The target was holo-[acyl-carrier-protein] synthase from Spiroplasma, the enzyme that attaches a phosphopantetheine arm to acyl carrier protein. Its site combined a largely helical surface, both polar and hydrophobic, with neighbouring strands and loops.

Target sequence: MSKIGIDIVQIDRIKLEEKYVAQILHPDEYQFFEALTLVEAKKQFLAGRWAAKEAIFKVIDLNIAPKSISIGYKDNKPVVLTDNLSHIEISISHEKDYAVSVALNLVN

Starting nanobody, numbered sequentially rather than by an antibody scheme: QVQLVESGGGLVQPGGSLRLSCAASGFTISDYAMTWVRQAPGKGPEWIADISKDGSRIRDDSTKGRFTISRDNAKNTLYLQMTSLKPEDTALYYCTAVKPLPGDYDNFIFYRGPGTQVTVSS

Backbone model:
């Protein structure tokens, strides 16, 4: 059964202290986070990753932490790189104050 | 045509040194955050070091100050200086380049090289 999940995160709620960032980001995702210089850009990125991973959790049965999910890029678009989750399709969008993400778990 | 090409790998004895190079073409590395990553067979990727306009950082405690990242913007080349090499440093080493797309923090320009093999063995 195919499933769809959606989540929205308010950007201003994001904390940039390392202990909070480490709860959201997979180690491989730091290369994207550290490429951003502006505080507001870093918050927007983290909000997007949080929304994406929460949306993924709504379409899987696994009990895993957000930092266990690696999201990278293919053709300049975000993709899930974690092995058993690579079939999940995601999209991330931002407005000024919010990040929203959709996850689609397609079953053949 | 955009390319990242790593070189300088090979077979080296424990305690030895290698300098890896990552030559970029088709883009200017000073505009990008550059990263060295390694991956041993059957293991996940391990982020070693990065360099950007804000400075350089070694992220992998296992290298314990043995590795240094640097770049030569005139040669458009990234380097990883490795010293005191150990058998556990055996891996494929590759570089990446990351830059956010203008006005869009959800999308990045991301390039990855094919890597160069480092084998540390007696």
């Amino acid at each position: 059964m195919s499933k769809i999940g959606i989540d929205i995160v308010q950007i201003d709620r994001i904390k940039l202290e390392e202990k909070y960032v480490a709860q959201i980001l997979h180690p491989d995702e730091y290369q994207f986070f550290e490429a951003l210089t502006l505080v507001e850009a870093k918050k927007q990125f983290l909000a997007g990753r949080w929304a994406a991973k929460e949306a993924i959790f709504k379409v899987i049965d696994l009990n895993i932490a957000p930092k266990s999910i690696s999201i990278g890029y293919k053709d300049n678009k975000p993709v899930v790189l974690t092995d058993n989750l690579s079939h999940i399709e995601i999209s991330i969008s931002h407005e000024k104050d919010y990040a929203v993400s959709v996850a689609l778990n397609l079953v053949n | 045509q955009v390319q990242l090409v790593e070189s300088g790998g090979g077979l080296v004895q424990p305690g030895g040194s290698l300098r890896l190079s990552c030559a970029a073409s088709g883009f200017t590395i000073s505009d990008y955050a550059m990263t060295w990553v390694r991956q041993a067979p059957g293991k996940g990727p391990e982020w070693i070091a990065d360099i950007s306009k804000d400075g350089s950082r070694i992220r992998d405690d296992s290298t314990k100050g043995r590795f240094t990242i640097s770049r030569d913007n005139a040669k458009n080349t990234l380097y990883l200086q490795m010293t005191s090499l150990k058998p556990e440093d055996t891996a494929l080493y590759y570089c990446t380049a990351v830059k956010p797309l203008p006005g869009d923090y959800d999308n990045f320009i991301f390039y990855r090289g094919p890597g160069t093999q480092v084998t540390v063995s007696s």

Nothing here was measured; every structure and outcome was a computed prediction.

## Variant 1

p.Arg57Asn and p.Arg59Tyr replaced two CDR2 arginines, the first salt-bridged to target Glu34, the second resting against target Tyr30. My guess from the modelling was that the pair weakened binding. No reliable pose emerged, so the lost charge pairing was only a possible cause.

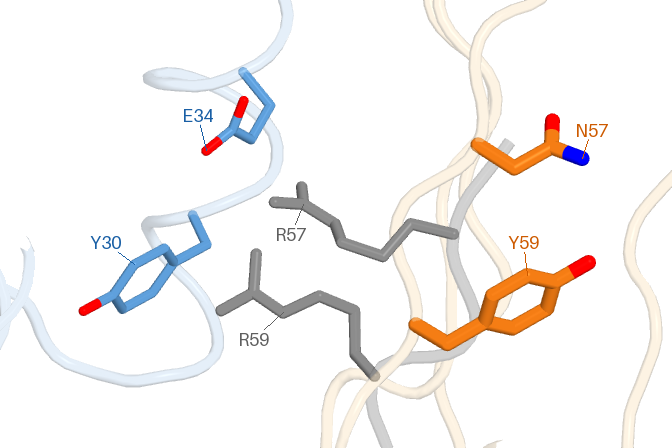
p.Arg57Asn and p.Arg59Tyr, old side chains gray and new ones orange, with target Tyr30 and Glu34 in blue. Only one of the repeated predictions is pictured each time, with dashes for its possible hydrogen bonds; the description keeps to bonds found in a majority of the models.

## Variant 2

p.Asp106Gln changed a CDR3 residue that lay against target Ile92 and His94, hydrogen-bonding to His94 and, through its backbone, to target Tyr73. With it, the binder was predicted to grip better, and this became the working design. Gln106 traded the His94 hydrogen bond for one to the backbone of target Gln44. Its longer amide, able to donate a hydrogen bond, likely suited that spot.

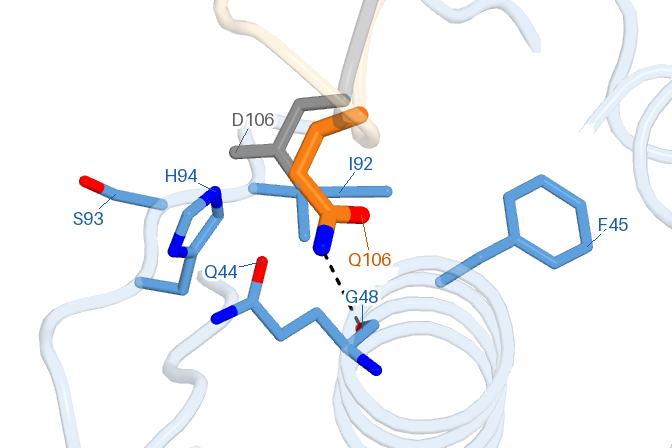
p.Asp106Gln with target Gln44, Ile92 and His94.

## Variant 3

p.Phe110Tyr added a hydroxyl to a CDR3 ring touching target Gln31, Phe32 and Tyr73. Probably, it left predicted binding about as tight, and it was not kept. Tyr110 still covered Gln31 and Phe32, though not Tyr73, suggesting that either ring could serve.

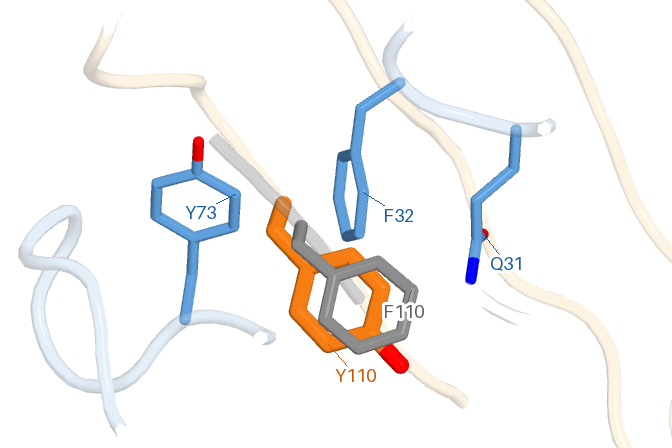
p.Phe110Tyr with target Gln31, Phe32 and Tyr73.

## Variant 4

p.Ile109Val shortened a CDR3 side chain that only grazed target Asn76. My expectation was essentially unchanged binding, and Ile109 stayed. Valine was equally peripheral, so the missing carbon presumably had contributed little.

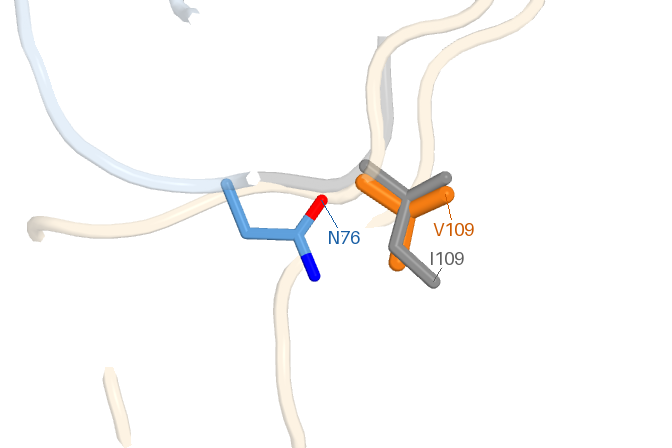
p.Ile109Val with target Asn76.

## Variant 5

p.Arg57Gly and p.Thr96Val replaced the salt-bridge partner of target Glu34 and a CDR3 threonine hydrogen-bonded to target Gln31. With both, the modelled grip was far worse. The binder could not be placed reliably, perhaps because neither new residue could make those polar contacts.

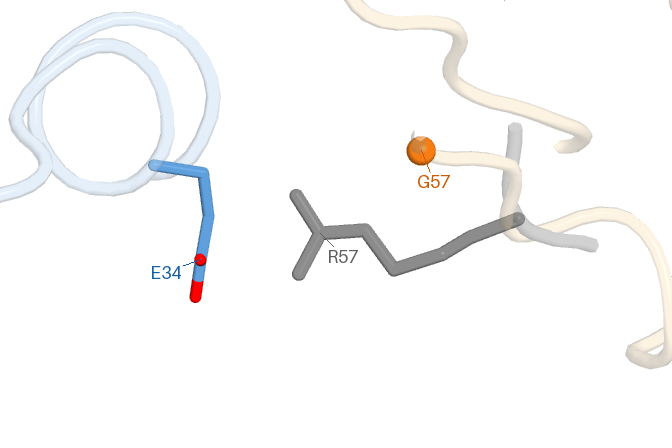
p.Arg57Gly, laid onto the earlier pose, with target Glu34.

## Variant 6

p.Gln106Met altered the link to target Gln44, and p.Phe108Asn replaced a CDR3 ring nestled among target Phe32, Leu36, Phe45 and Tyr73. Together they left predicted binding far weaker, with no dependable pose. A small amide seemed a poor match for that hydrophobic patch, though neither mutation was tested alone.

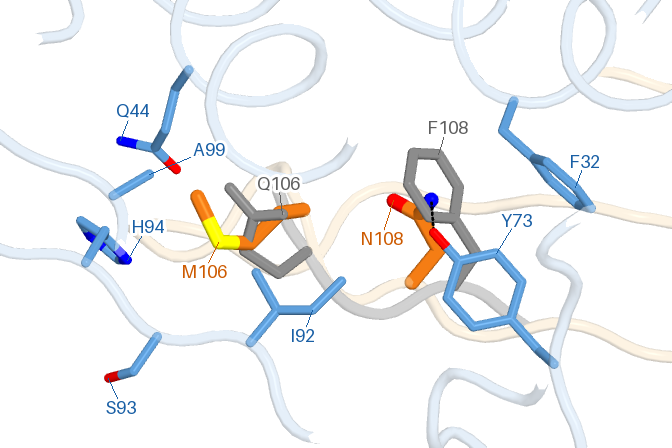
p.Gln106Met and p.Phe108Asn with target Phe32, Gln44, Tyr73 and His94.

## Variant 7

p.Gln106Phe put a ring in place of the amide bonded to the backbone of target Gln44. My reading of the prediction was that it weakened binding. Phe106 touched target Gln44, Phe45, Ile92, Ser93 and His94, but broader packing apparently did not repay the lost hydrogen bond.

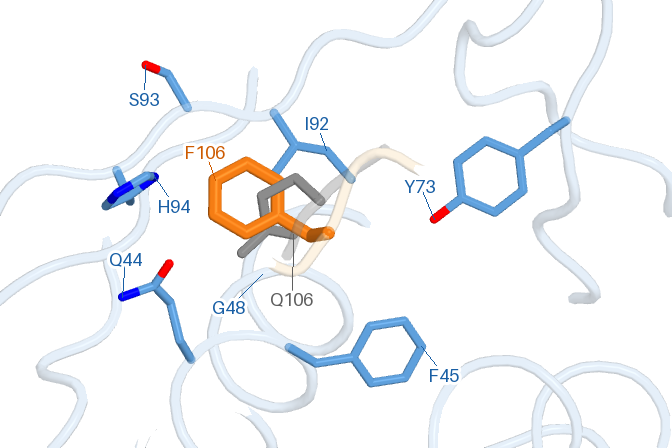
p.Gln106Phe with target Gln44, Phe45, Ile92 and His94.

## Variant 8

p.Gln106Val and p.Phe110Val shrank the partner of target Gln44 and the ring over target Gln31, Phe32 and Tyr73. With these, the binder was predicted to grip worse. Val106 no longer reached Gln44, nor Val110 Gln31, and either loss could have mattered.

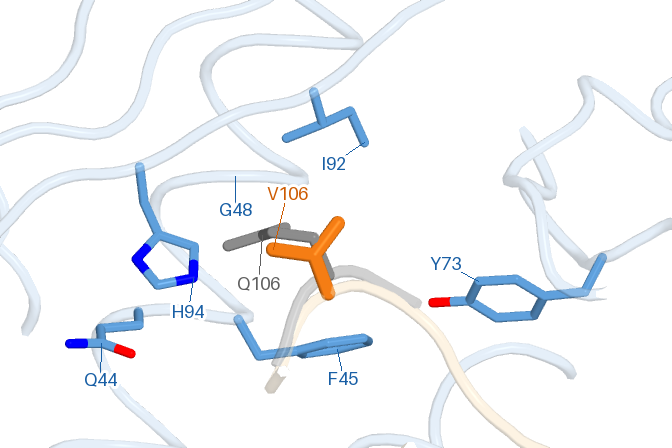
p.Gln106Val with target Gln44, Tyr73, Ile92 and His94.

## Variant 9

p.Thr96Arg and p.Ile109Asp placed charges where threonine had bonded to target Gln31 and isoleucine had brushed target Asn76. They left the binder expected to hold far less tightly. No trustworthy pose explained this, although a bulky arginine might have crowded Gln31.

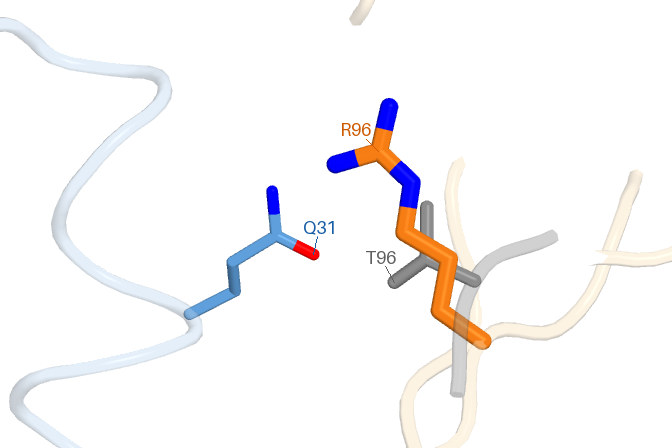
p.Thr96Arg with target Gln31.

## Variant 10

p.Arg59Thr replaced an arginine salt-bridged to target Glu34 since variant 2, and p.Asn107Tyr enlarged a CDR3 residue skimming target Tyr73, Asn76, Lys77 and Pro78. My guess from the computation was weaker binding. Tyr107 lay against Lys77 and Pro78 and bonded to the backbone of target Ile92. However, neither binder position 57 nor 59 now paired with Glu34, which may have outweighed that gain.

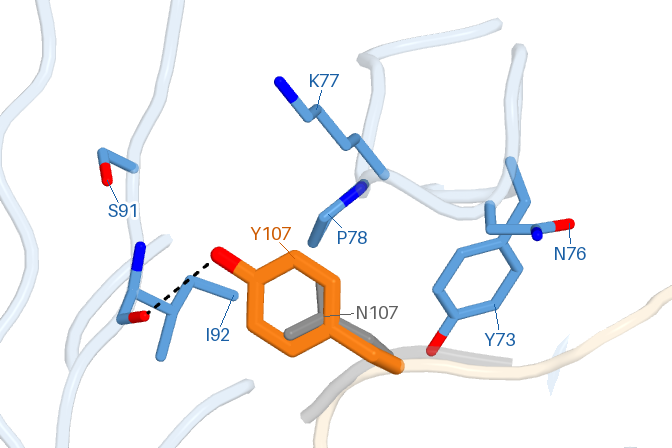
p.Asn107Tyr with target Lys77, Pro78 and Ile92.

## Variant 11

p.Arg57Glu reversed a charge paired with target Glu34, while p.Phe110Tyr altered the ring on target Gln31, Phe32 and Tyr73. With them, the predicted grip was worse and the pose uncertain. Since the tyrosine alone had been neutral, repulsion from Glu34 was the likelier cause.

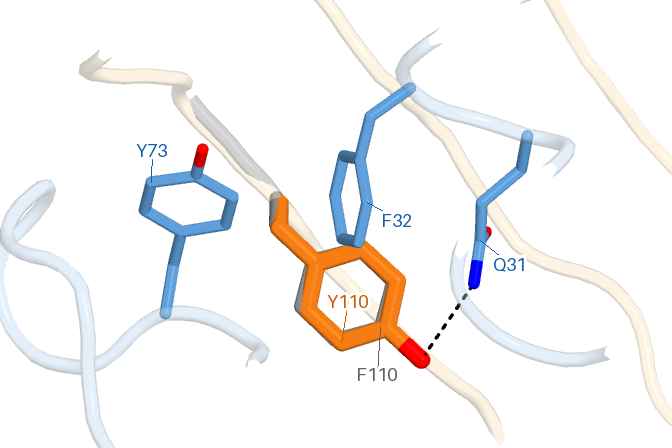
p.Phe110Tyr with target Gln31, Phe32 and Tyr73.

## Variant 12

p.Ala33His enlarged a CDR1 residue touching target Ala35. Probably, by the modelling, it left the binder holding more tightly, and it joined the working design. His33 reached target Glu34 as well as Ala35, and this wider coverage plausibly offset some packing lost elsewhere.

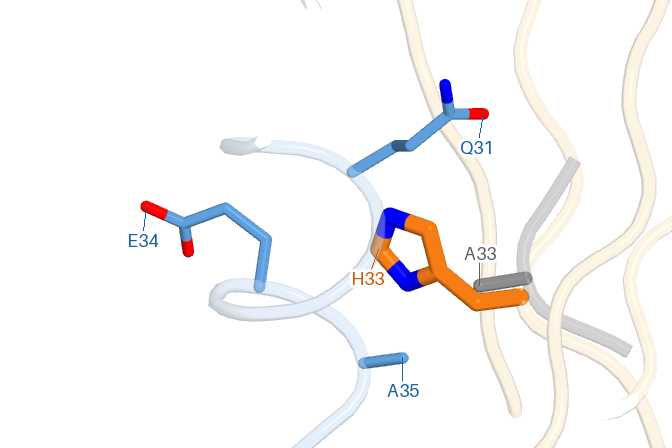
p.Ala33His with target Gln31, Glu34 and Ala35.

## Variant 13

p.Asn107Tyr alone replaced the asparagine loosely bordering target Tyr73, Asn76, Lys77 and Pro78. My expectation was that it greatly weakened binding. Without a credible pose, contacts offered no explanation.

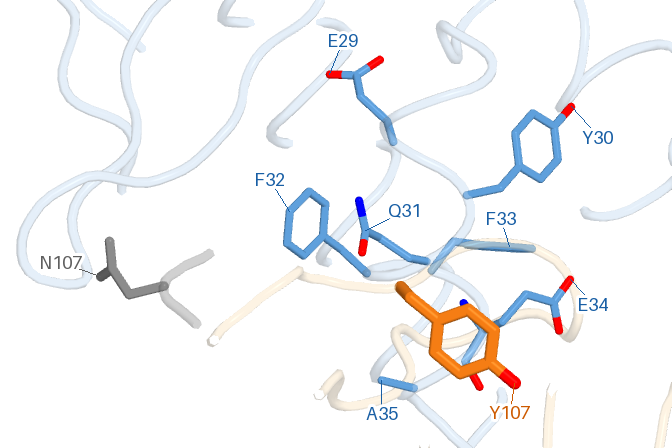
p.Asn107Tyr, laid onto the earlier pose, with target Glu29 through Ala35.

## Variant 14

p.Tyr105Ile changed a CDR3 ring touching target Leu36, Ala41, Gln44 and His94, and p.Phe110Tyr the ring on target Gln31 and Phe32. With both, the binder was predicted to grip better, and both were carried forward. Ile105 exchanged Ala41 for target Phe45, Tyr110 kept the same partners, and binder Leu101 met target Asn76. A better hydrophobic fit at 105 seemed plausible but was not isolated.

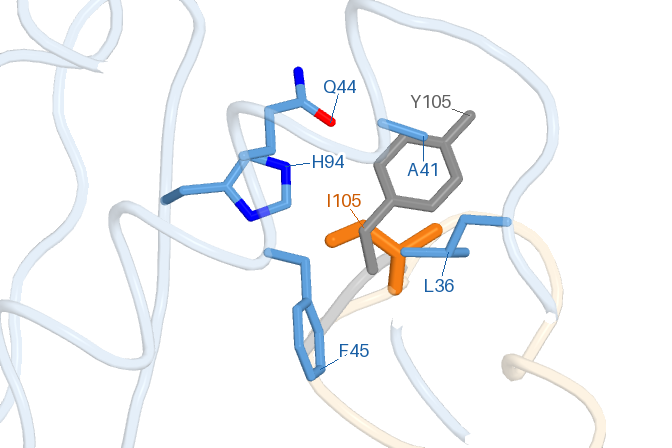
p.Tyr105Ile with target Leu36, Ala41, Gln44, Phe45 and His94.

## Variant 15

p.Val98Asp and p.Leu101Ser replaced CDR3 residues, the first lying against target Gln31 and Phe32, the second against target Asn76. They left computed binding far weaker and the pose unresolved. Burying a carboxylate beside Phe32 could have been costly, as could losing the leucine.

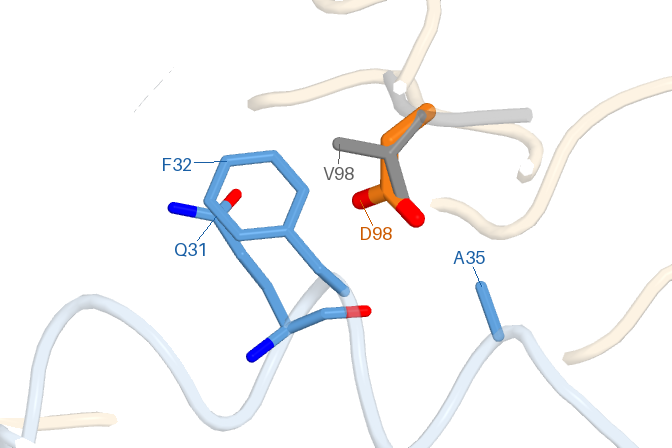
p.Val98Asp, laid onto the earlier pose, with target Gln31, Phe32 and Ala35.

## Variant 16

p.Arg59His changed a salt-bridge partner of target Glu34, and p.Ile105Leu reshaped the side chain on target Leu36, Gln44, Phe45 and His94. My reading of the prediction was much weaker binding. His59 made no lasting contact, and Leu105 left Leu36 and Phe45 for target Ala41. Either change might have been responsible.

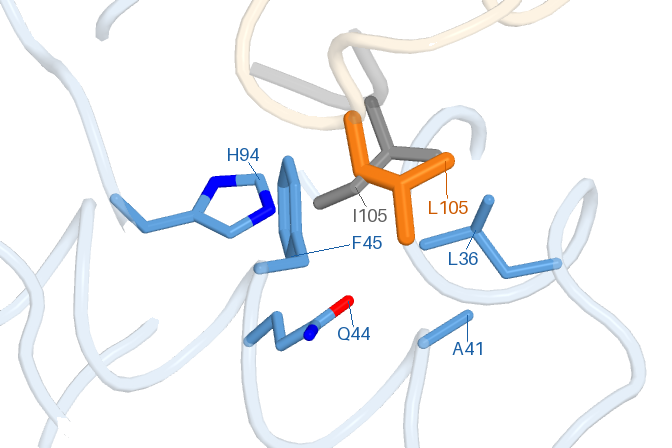
p.Ile105Leu with target Leu36, Ala41, Gln44, Phe45 and His94.

## Variant 17

p.Asp50Leu replaced a CDR2 acid at the edge of target Glu34, and p.Asn107Tyr the asparagine grazing target Tyr73, Asn76, Lys77 and Pro78. With this pair, the binder was predicted to grip far better, and it became the working design. Leu50 settled against target Glu34 and Ala35, and Tyr107 against Lys77 and Pro78. Binder Trp47 gained a backbone hydrogen bond with target Pro27, and binder Tyr110 a hydrogen bond to target Gln31, while binder Arg57 lost its salt bridge.

Removing an acid near Glu34 may have let the binder sit closer. Leu50 was never tested alone, and the earlier results with Tyr107 suggested that its value depended on the surrounding sequence.

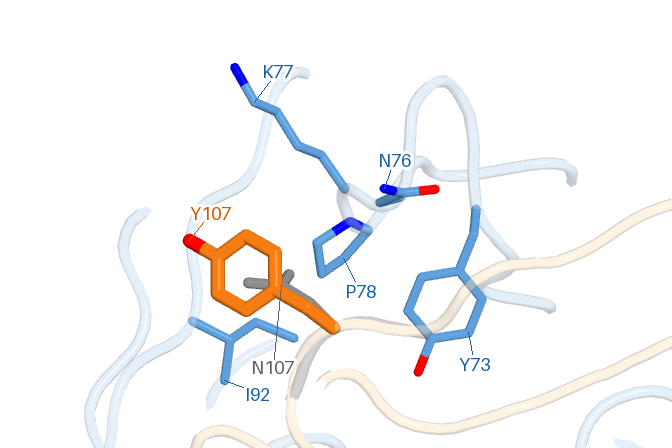
p.Asn107Tyr with target Tyr73, Asn76, Lys77 and Pro78.

## Final design

Variant 17 was the best overall, predicted to bind far better than the start. It carried p.Ala33His, p.Asp50Leu, p.Tyr105Ile, p.Asp106Gln, p.Asn107Tyr and p.Phe110Tyr.

Final sequence: QVQLVESGGGLVQPGGSLRLSCAASGFTISDYHMTWVRQAPGKGPEWIALISKDGSRIRDDSTKGRFTISRDNAKNTLYLQMTSLKPEDTALYYCTAVKPLPGDIQYFIYYRGPGTQVTVSS

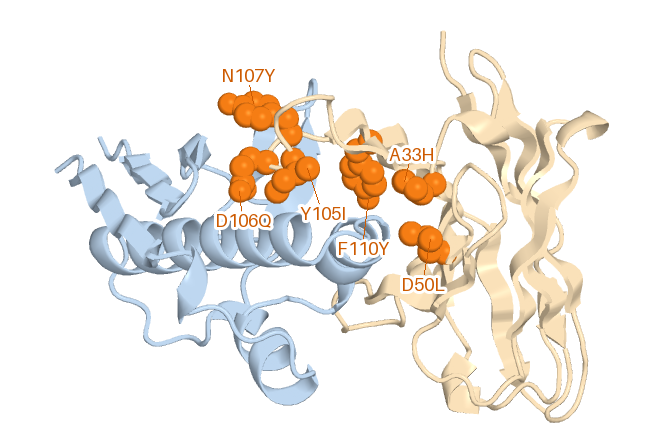
The final complex, target pale blue and binder pale orange, with side chains differing from the start as orange spheres.

## What the target wanted

The predictions favored hydrophobic CDR3 side chains over target Phe32, Leu36, Phe45 and Tyr73: binder Val98, Ile105, Phe108 and an aromatic ring at 110. At binder position 106, they preferred glutamine, which reached the backbone of target Gln44, to an acid or a ring. Along the target helix bearing Gln31, Glu34 and Ala35, they favored binder Thr96 for hydrogen bonding, His33 and Leu50 for packing, Arg59 for a salt bridge, and Arg57, which ended up bonded to the helix backbone.

They disfavored variants that removed those arginines, put an acid opposite target Glu34, or made the hydrophobic contacts polar, although that evidence came from paired mutations. Binder position 109 tolerated a small trim, and Tyr107 was favored only in the design that also carried Leu50.